The target is a RusA family crossover junction endodeoxyribonuclease from Alphaproteobacteria.

Target sequence: MDRRVTFIIPGAPFAKQRARSGFNKRLGRAITFNAPANEKFEGTVGSIAAGLFSAPLDGPVSVTVEAVFCPAPSWSKKRRAEAMGQPHTQKPDGDNLLKAIKDGLNRIAWSDDAQVSDSRVMKRWGERAETRVTVERIMQ

Starting binder, a nanobody numbered sequentially along its chain: QLQLVESGGGLVQAGGSLRLSCTASGSTASMGWFRQGPGKEREFVAVIFTADGTTYYVDSVKGRFTISRDNAKNTLYLQMNSLKSEDTAVYYCAARRSLGSRTFYWGKGTRVTVSS

Here is the predicted structure of the unmutated complex.
């Protein structure tokens, strides 16, 4: 069994969006449901990751998320050059980035989020927008 | 029970092209390709989402491979151009019926061999 799996989600890093509320006429009451963007992103994560895990990992798991943001085209050359490799300090918040990845990996990389005993999210500027994910079984 | 049947694999010289097909027996939310090279772990290749046609590729095949889908025929394609020896693998079709599902359906695979 592979202890460590690393993969890349292409595109702008995605932060978990709030649940939506609606009224269900058949039930006669308010309900909550997952925002459509969350479902698509979670499906993207799952579609990339599922073949990398033959079964959910057993035991404690470490997850590391490195979100790389690409500066807007309107940035000056000087501002862009100074930002490369530096911490990203704007929205979205790191915990929402981490949550989106964990929700996409739930029951693919692990059976229950409670198994994730160690998690880290880092935000950085870079030339190509992407999210690098590392999942590792904690052996000790 | 979703069934996936791949075809189109074979022997091809480096620099050549192949087109893989995968026919699904029912509706899907996403379809994609994975591959497993000799002595290697299975890896993601490409995915297409049925509703909006969005695609994602592993970096090593970008610009060379094109994933597409014929909705009328329930058929997924992978056009593989500029093939390299490292593309040698068994290619597996995979699908999900809904984006919230944890269940992946897999084909039996089709072998692609790229000779120098």
């Amino acid at each position: 069994m592979d202890r460590r799996v690393t993969f890349i989600i292409p595109g702008a890093p995605f932060a978990k969006q709030r649940a939506r509320s609606g009224f269900n006429k058949r039930l006669g009451r308010a309900i909550t449901f997952n925002a459509p963007a969350n479902e698509k992103f979670e499906g993207t994560v799952g579609s990339i990751a599922a073949g990398l895990f033959s079964a959910p990992l057993d035991g404690p798991v470490s997850v590391t998320v490195e979100a790389v943001f690409c500066p807007a085209p309107s940035w000056s050359k000087k501002r862009r050059a100074e930002a490369m490799g530096q911490p990203h300090t704007q929205k979205p918040d790191g915990d929402n980035l981490l949550k989106a990845i964990k929700d996409g990996l739930n029951r693919i990389a692990w059976s229950d989020d409670a198994q994730v005993s160690d998690s880290r999210v880092m935000k950085r500027w870079g030339e190509r927008a992407e999210t690098r994910v590392t999942v590792e079984r904690i052996m000790q | 029970q979703l069934q996936l049947v791949e075809s189109g694999g074979g022997l091809v010289q480096a620099g050549g092209s192949l087109r893989l097909s995968c026919t699904a027996s029912g509706s899907t939310a996403s379809m994609g390709w994975f591959r497993q090279g000799p002595g290697k772990e299975r890896e993601f290749v490409a995915v297409i989402f049925t509703a909006d046609g969005t695609t994602y590729y592993v970096d090593s095949v970008k610009g060379r491979f094109t994933i597409s889908r014929d909705n009328a025929k329930n058929t997924l394609y992978l056009q593989m151009n500029s093939l390299k020896s490292e593309d040698t693998a068994v290619y597996y079709c995979a699908a999900r019926r809904s984006l919230g599902s944890r269940t992946f359906y897999w084909g039996k695979g089709t072998r692609v061999t790229v000779s120098s």

All structures and binding effects are computed rather than measured, and they may be mistaken.

The variant with binder leucine 99 to asparagine is predicted to be less able to bind the target. Leu99 rests against target Gly43 in the starting design, whereas the variant cannot be placed reliably on the target. Glycine leaves a helix surface exposed, and a nonpolar side chain may cover it better than a polar amide does. The starting design remains the baseline.

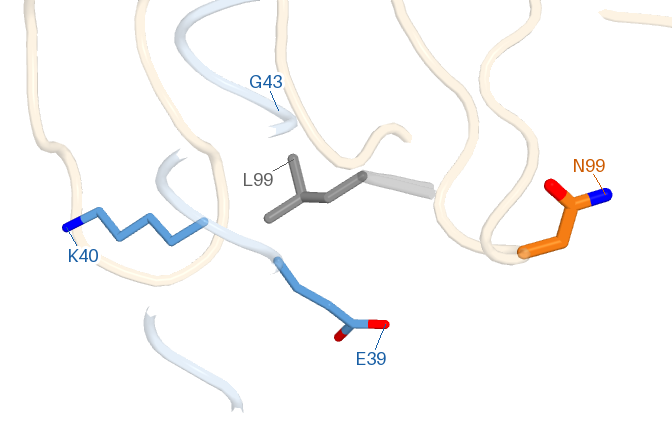
Leucine 99 to asparagine, overlaid on the earlier pose, with the old side chain in gray, the new one in orange and target Glu39, Lys40 and Gly43 in blue. Throughout, dashed lines are the polar contacts of just the one model drawn; a bond that most other predictions lack is treated as absent in the text.

For binder arginine 102 to glutamine, the model predicts essentially unaltered binding. Both side chains lie against target Arg107, and glutamine adds a hydrogen bond to that residue's backbone. The positive charge thus seems dispensable in this setting, or the new bond may compensate for its loss. The mutation is not carried forward.

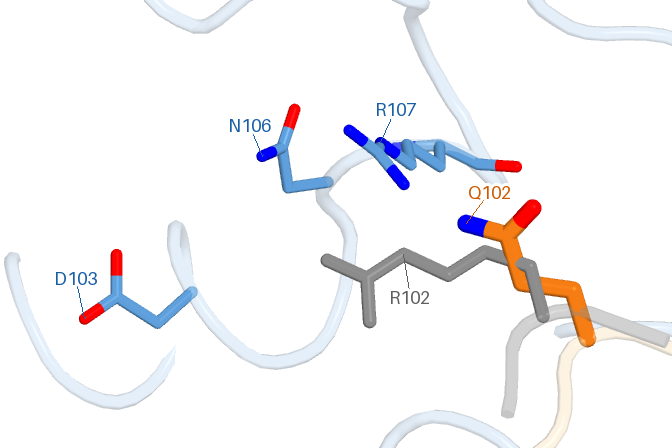
Arginine 102 to glutamine, with target Asp103, Asn106 and Arg107.

If threonine 54 to tyrosine, arginine 96 to aspartate and arginine 102 to aspartate are applied to the binder together, binding is expected to drop sharply. In the baseline, Thr54 touches and hydrogen-bonds to target Lys40, Arg96 bonds to the backbone of target Gly43, and Arg102 leans on target Arg107. The variant has no dependable bound structure. Two charge reversals and a bulky ring could disturb all these sites, but their effects cannot be separated. None is kept.

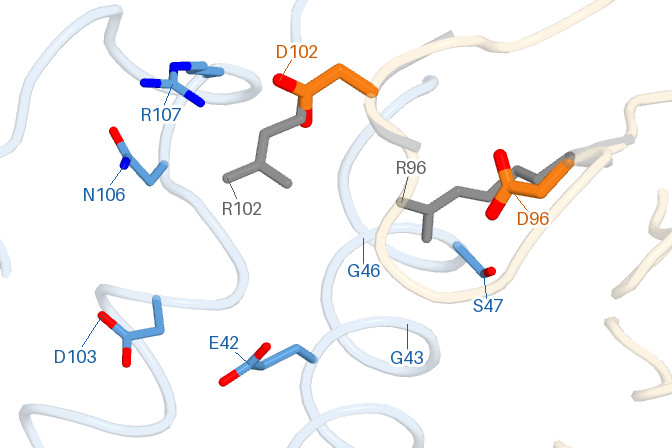
Arginine 96 to aspartate and arginine 102 to aspartate, overlaid on the earlier pose, with target residues including Glu42, Gly43, Asp103 and Arg107.

In simulations of the complex, the binder variant with alanine 51 to aspartate, threonine 103 to serine and phenylalanine 104 to glutamine is predicted to bind more favorably than the baseline. Ala51 has no lasting contact, while Asp51 forms a salt bridge with target Lys40. Binder position 103 makes no consistent contact in either form. Phe104 covers target Gly46, Ser47 and Ala50, of which Gln104 retains only Ala50.

Elsewhere, binder Phe49 now meets target Lys40, and binder Arg102 reaches target Ile108 and bonds to the backbone of target Asp103. The hydrogen bonds from binder Thr54 to target Lys40 and from binder Arg96 to target Gly43 disappear. The new charge pair is a plausible source of the gain, though no mutation is tested alone. All three enter the baseline.

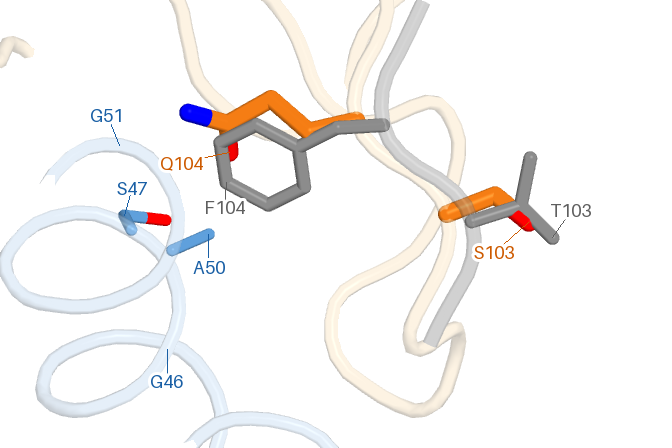
Phenylalanine 104 to glutamine and threonine 103 to serine, with target Gly46, Ser47, Ala50 and Gly51.

Predicted binding after binder arginine 96 to glutamine is, tentatively, reduced. Arg96 lies along target Gly46 and Ser47, while the shorter glutamine only grazes these residues and Gly43. Binder Ser30 also loses its hydrogen bond to target Ser47, and binder Tyr56 leaves target Pro10. Arginine's reach probably helps seat the binder on this helix, and the baseline retains it.

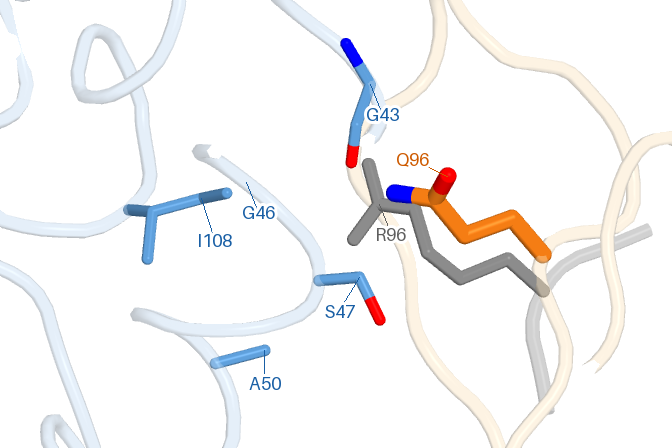
Arginine 96 to glutamine, with target Gly43, Gly46, Ser47, Ala50 and Ile108.

Tyrosine 56 to alanine is predicted to leave the nanobody a weaker binder. The tyrosine ring spans target Pro10 and Thr44, but alanine's methyl group merely brushes Pro10. Binder Arg102 also rearranges, trading its contacts with target Asp103, Asn106 and Ile108 for contact with target Pro56 and a bond to the backbone of target Arg107. The ring likely fills space that alanine leaves empty. The baseline is unchanged.

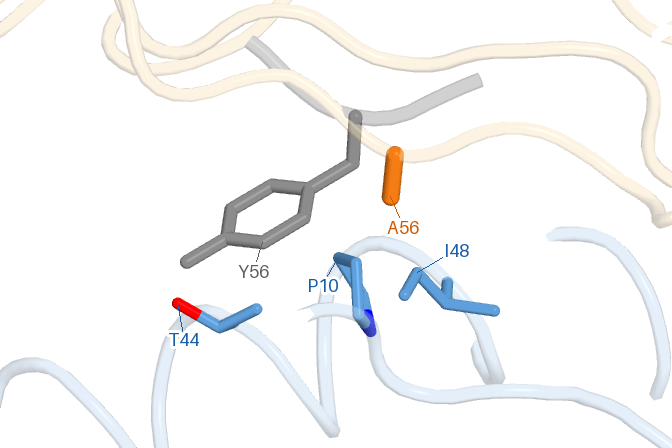
Tyrosine 56 to alanine, with target Pro10, Thr44 and Ile48.

The variant combining phenylalanine 49 to glutamine, aspartate 51 to glycine and glycine 100 to tyrosine is predicted to leave the binder less able to bind the target. Gln49 replaces aromatic packing against target Lys40 and Thr44 with a hydrogen bond to Thr44. Gly51 gives up the salt bridge to target Lys40, and Tyr100 finds no stable partner where Gly100 skims target Glu39. Binder Arg102 again shifts toward target Pro56 and loses its backbone bonds to target Asp103 and Asn106. A looser hold on Lys40 may explain the decline, although the mutations are confounded. The variant is set aside.

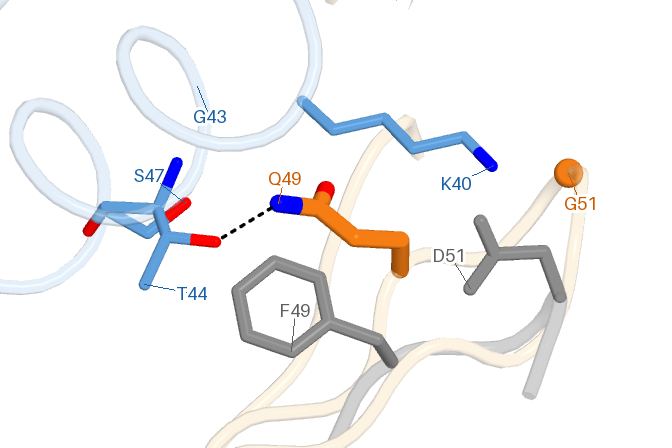
Phenylalanine 49 to glutamine and aspartate 51 to glycine, with target Lys40, Gly43, Thr44 and Ser47.

For binder serine 30 to lysine, the model predicts severely impaired binding. Ser30 hydrogen-bonds to target Ser47, and with lysine no credible arrangement of the complex emerges. A long, charged side chain may be hard to accommodate so close to the helix, where it would have to shed water. The baseline stands.

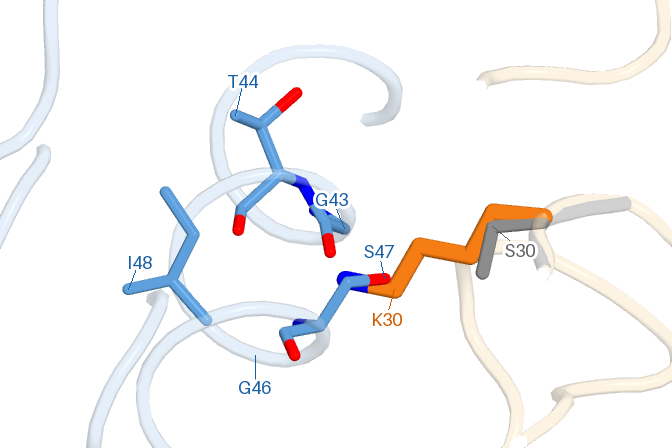
Serine 30 to lysine, overlaid on the earlier pose, with target Gly43, Thr44, Gly46, Ser47 and Ile48.

If serine 30 to glutamine, phenylalanine 49 to glutamine and arginine 96 to tyrosine are applied to the binder, predicted binding falls steeply. The original residues all face one target helix: Ser30 bonds to Ser47, Phe49 covers Lys40 and Thr44, and Arg96 runs along Gly46 and Ser47. The variant's placement is too uncertain to assign new contacts. Reshaping so much of this surface may spoil the fit, and none of the mutations is retained.

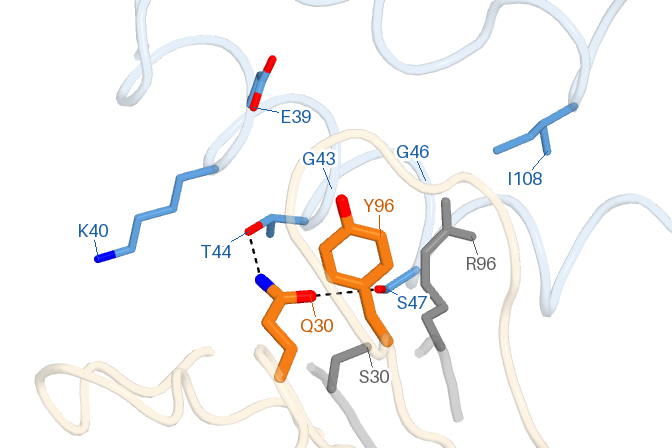
Arginine 96 to tyrosine and serine 30 to glutamine, with target residues including Gly43, Thr44, Gly46 and Ser47.

In the simulated complex, the variant with binder serine 30 to leucine is predicted to bind more favorably than the baseline. Leu30 gives up the hydrogen bond to target Ser47 and settles against target Gly43. Binder Leu99 moves from Gly43 to target Glu39, binder Phe44 gains target Pro10, and binder Gln104 bonds to the backbone of target Ser47, while binder Phe49 releases target Thr44. Nonpolar coverage of the helix appears to be worth more here than serine's hydrogen bond. Leu30 joins the baseline.

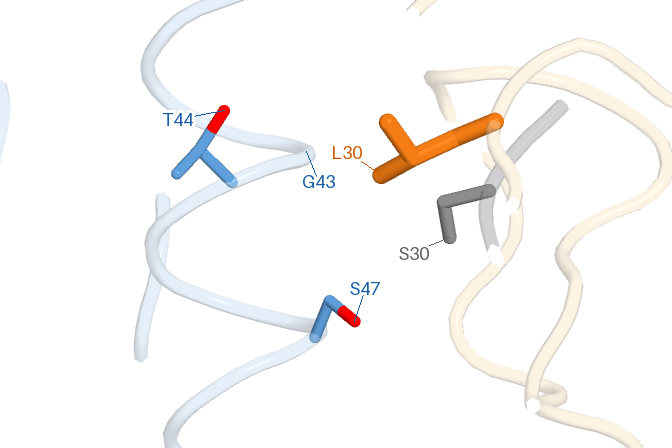
Serine 30 to leucine, with target Gly43, Thr44 and Ser47.

After binder phenylalanine 49 to glutamate, computed binding is provisionally lower. Glu49 stays against target Lys40, as the ring does, and adds a salt bridge to it, while binder Arg42 gains packing with target Gly51. These gains do not explain the result. One possibility is that, with binder Asp51 and Asp52 nearby, another carboxylate costs more in repulsion and lost hydration than it returns. The mutation is not adopted.

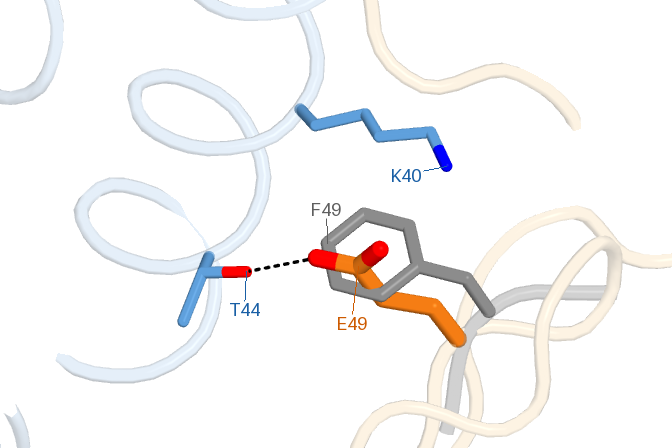
Phenylalanine 49 to glutamate, with target Lys40 and Thr44.

Glutamine 104 to histidine is expected to leave the nanobody a much weaker binder. Gln104 hydrogen-bonds to both the backbone and side chain of target Ser47 and sits against Ser47 and Ala50. His104 keeps target Ala50 and reaches target Ile108 but abandons Ser47. A new bond from binder Arg96 to the backbone of target Gly43 and contact between binder Trp106 and target Ala50 do not compensate. The rigid ring probably cannot match the flexible amide's bonding geometry. Gln104 stays.

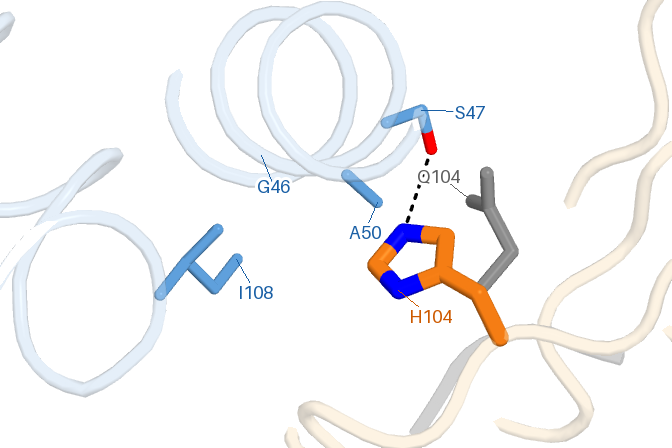
Glutamine 104 to histidine, with target Gly46, Ser47, Ala50 and Ile108.

The leucine 30 to threonine variant is predicted to leave the binder far less able to bind the target. Like serine, Thr30 hydrogen-bonds to target Ser47 instead of covering target Gly43. Binder Phe49 picks up Gly43, but binder Leu99 loses target Glu39 and Lys40, and binder Gln104 loses its bond to the Ser47 side chain. A small hydroxyl-bearing residue may both fill the site poorly and compete with Gln104. The baseline keeps Leu30.

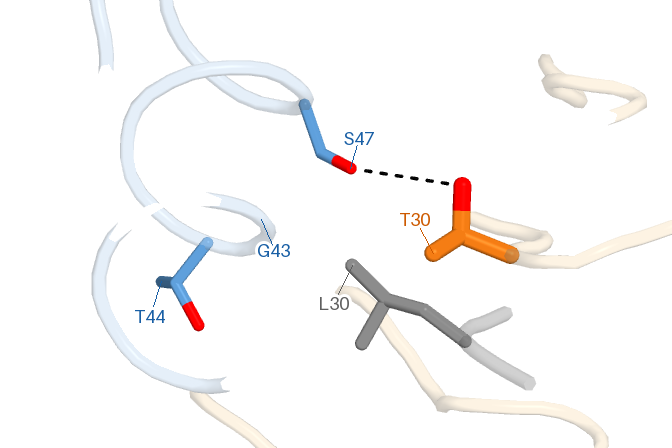
Leucine 30 to threonine, with target Gly43, Thr44 and Ser47.

For binder glutamine 104 to glycine, the model predicts greatly impaired binding. Glycine removes the side chain that bonds to target Ser47 and touches target Ala50, and no well-defined complex results. Added backbone flexibility may contribute, but together with the histidine variant this points to the importance of the Ser47 bonds. The variant is discarded.

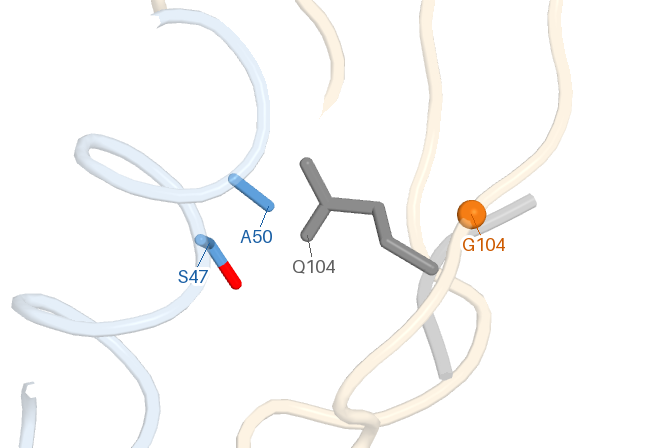
Glutamine 104 to glycine, with target Ser47 and Ala50.

If phenylalanine 49 to leucine is applied to the binder, binding is expected to go up. Both residues rest on target Lys40, and the only added contact is between binder Leu30 and target Ser47, so the contacts explain little. Leucine may suit the lysine's hydrocarbon stem while leaving its neighbors more room than the ring does, without the polarity of glutamate or glutamine. Leu49 enters the baseline.

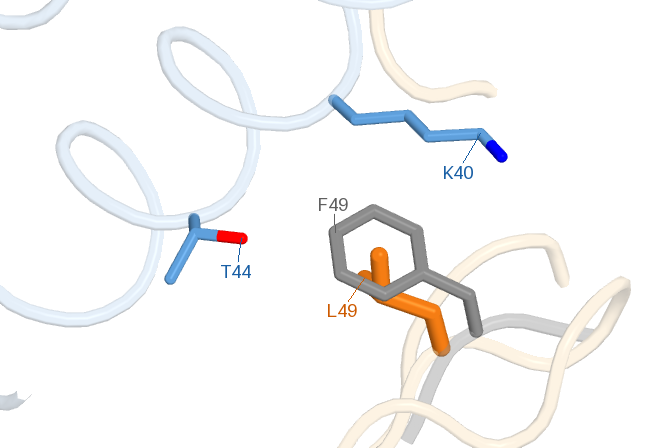
Phenylalanine 49 to leucine, with target Lys40 and Thr44.

In simulations, the binder variant with leucine 30 to aspartate, tyrosine 56 to valine and arginine 102 to lysine is predicted to bind far less favorably than the baseline. Asp30 swaps packing against target Ser47 for a hydrogen bond, while Val56 keeps target Thr44 and adds target Pro10. Arg102 bonds to the backbones of target Asp103, Gly104 and Asn106 and lies against target Arg107 and Ile108, whereas Lys102 retains only the Arg107 contact.

Binder Phe34 gains target Leu52, but binder Phe44 and Leu49 part from target Pro10 and Lys40, respectively, and binder Arg96 loses its bond to the backbone of target Gly46. A charge at position 30 and the loss of arginine's broad hydrogen-bonding group are both plausible causes, though neither is isolated. The baseline is retained.

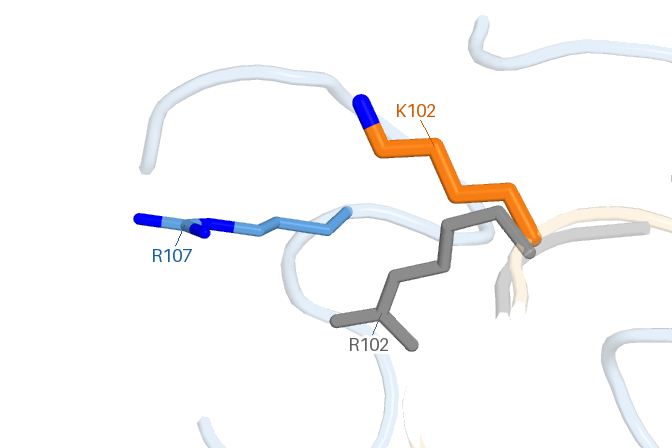
Arginine 102 to lysine, with the old binder overlaid on the new pose, beside target Arg107.

The best design carries serine 30 to leucine, phenylalanine 49 to leucine, alanine 51 to aspartate, threonine 103 to serine and phenylalanine 104 to glutamine. It is predicted to bind far better than the starting design, with moderate confidence in the modelled interface.

Final sequence: QLQLVESGGGLVQAGGSLRLSCTASGSTALMGWFRQGPGKEREFVAVILTDDGTTYYVDSVKGRFTISRDNAKNTLYLQMNSLKSEDTAVYYCAARRSLGSRSQYWGKGTRVTVSS

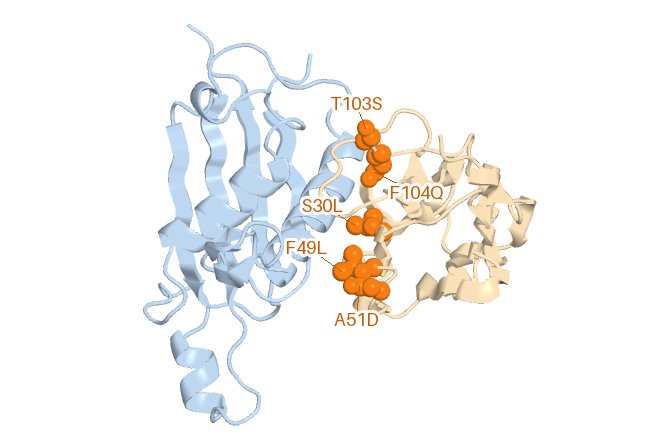
The whole final complex, with the target in pale blue, the binder in pale orange and side chains that differ from the start as orange spheres.

The predictions favor a binder that closely covers the target helix from Glu39 to Gly51. At binder position 30 they prefer leucine near target Gly43 and Ser47, and at position 104 a glutamine that bonds to Ser47. Binder Arg96 supplies reach along target Gly46 and Ser47, and binder Tyr56 supplies bulk over target Thr44. Around target Lys40, the favored arrangement combines nonpolar packing from binder Leu49 and Leu99 with salt bridges from binder Asp51 and Asp52.

Beside the helix, binder Arg102 engages the target stretch from Asp103 to Ile108, although glutamine does about as well in the starting design, before that network forms. Binder Phe34, Phe44 and Trp106 together cover target Ile48 and Gly51, and binder Asp59 pairs with target Arg128, but these positions are untested.

The predictions disfavor charged or small polar residues at binder position 30, an extra acid at 49, histidine or glycine at 104, and trading the packing at 56, 96 or 99 for a much smaller, shorter or more polar side chain. On this target, a new hydrogen bond or salt bridge is not by itself a sign of better predicted binding, especially when it replaces a well-fitted nonpolar residue.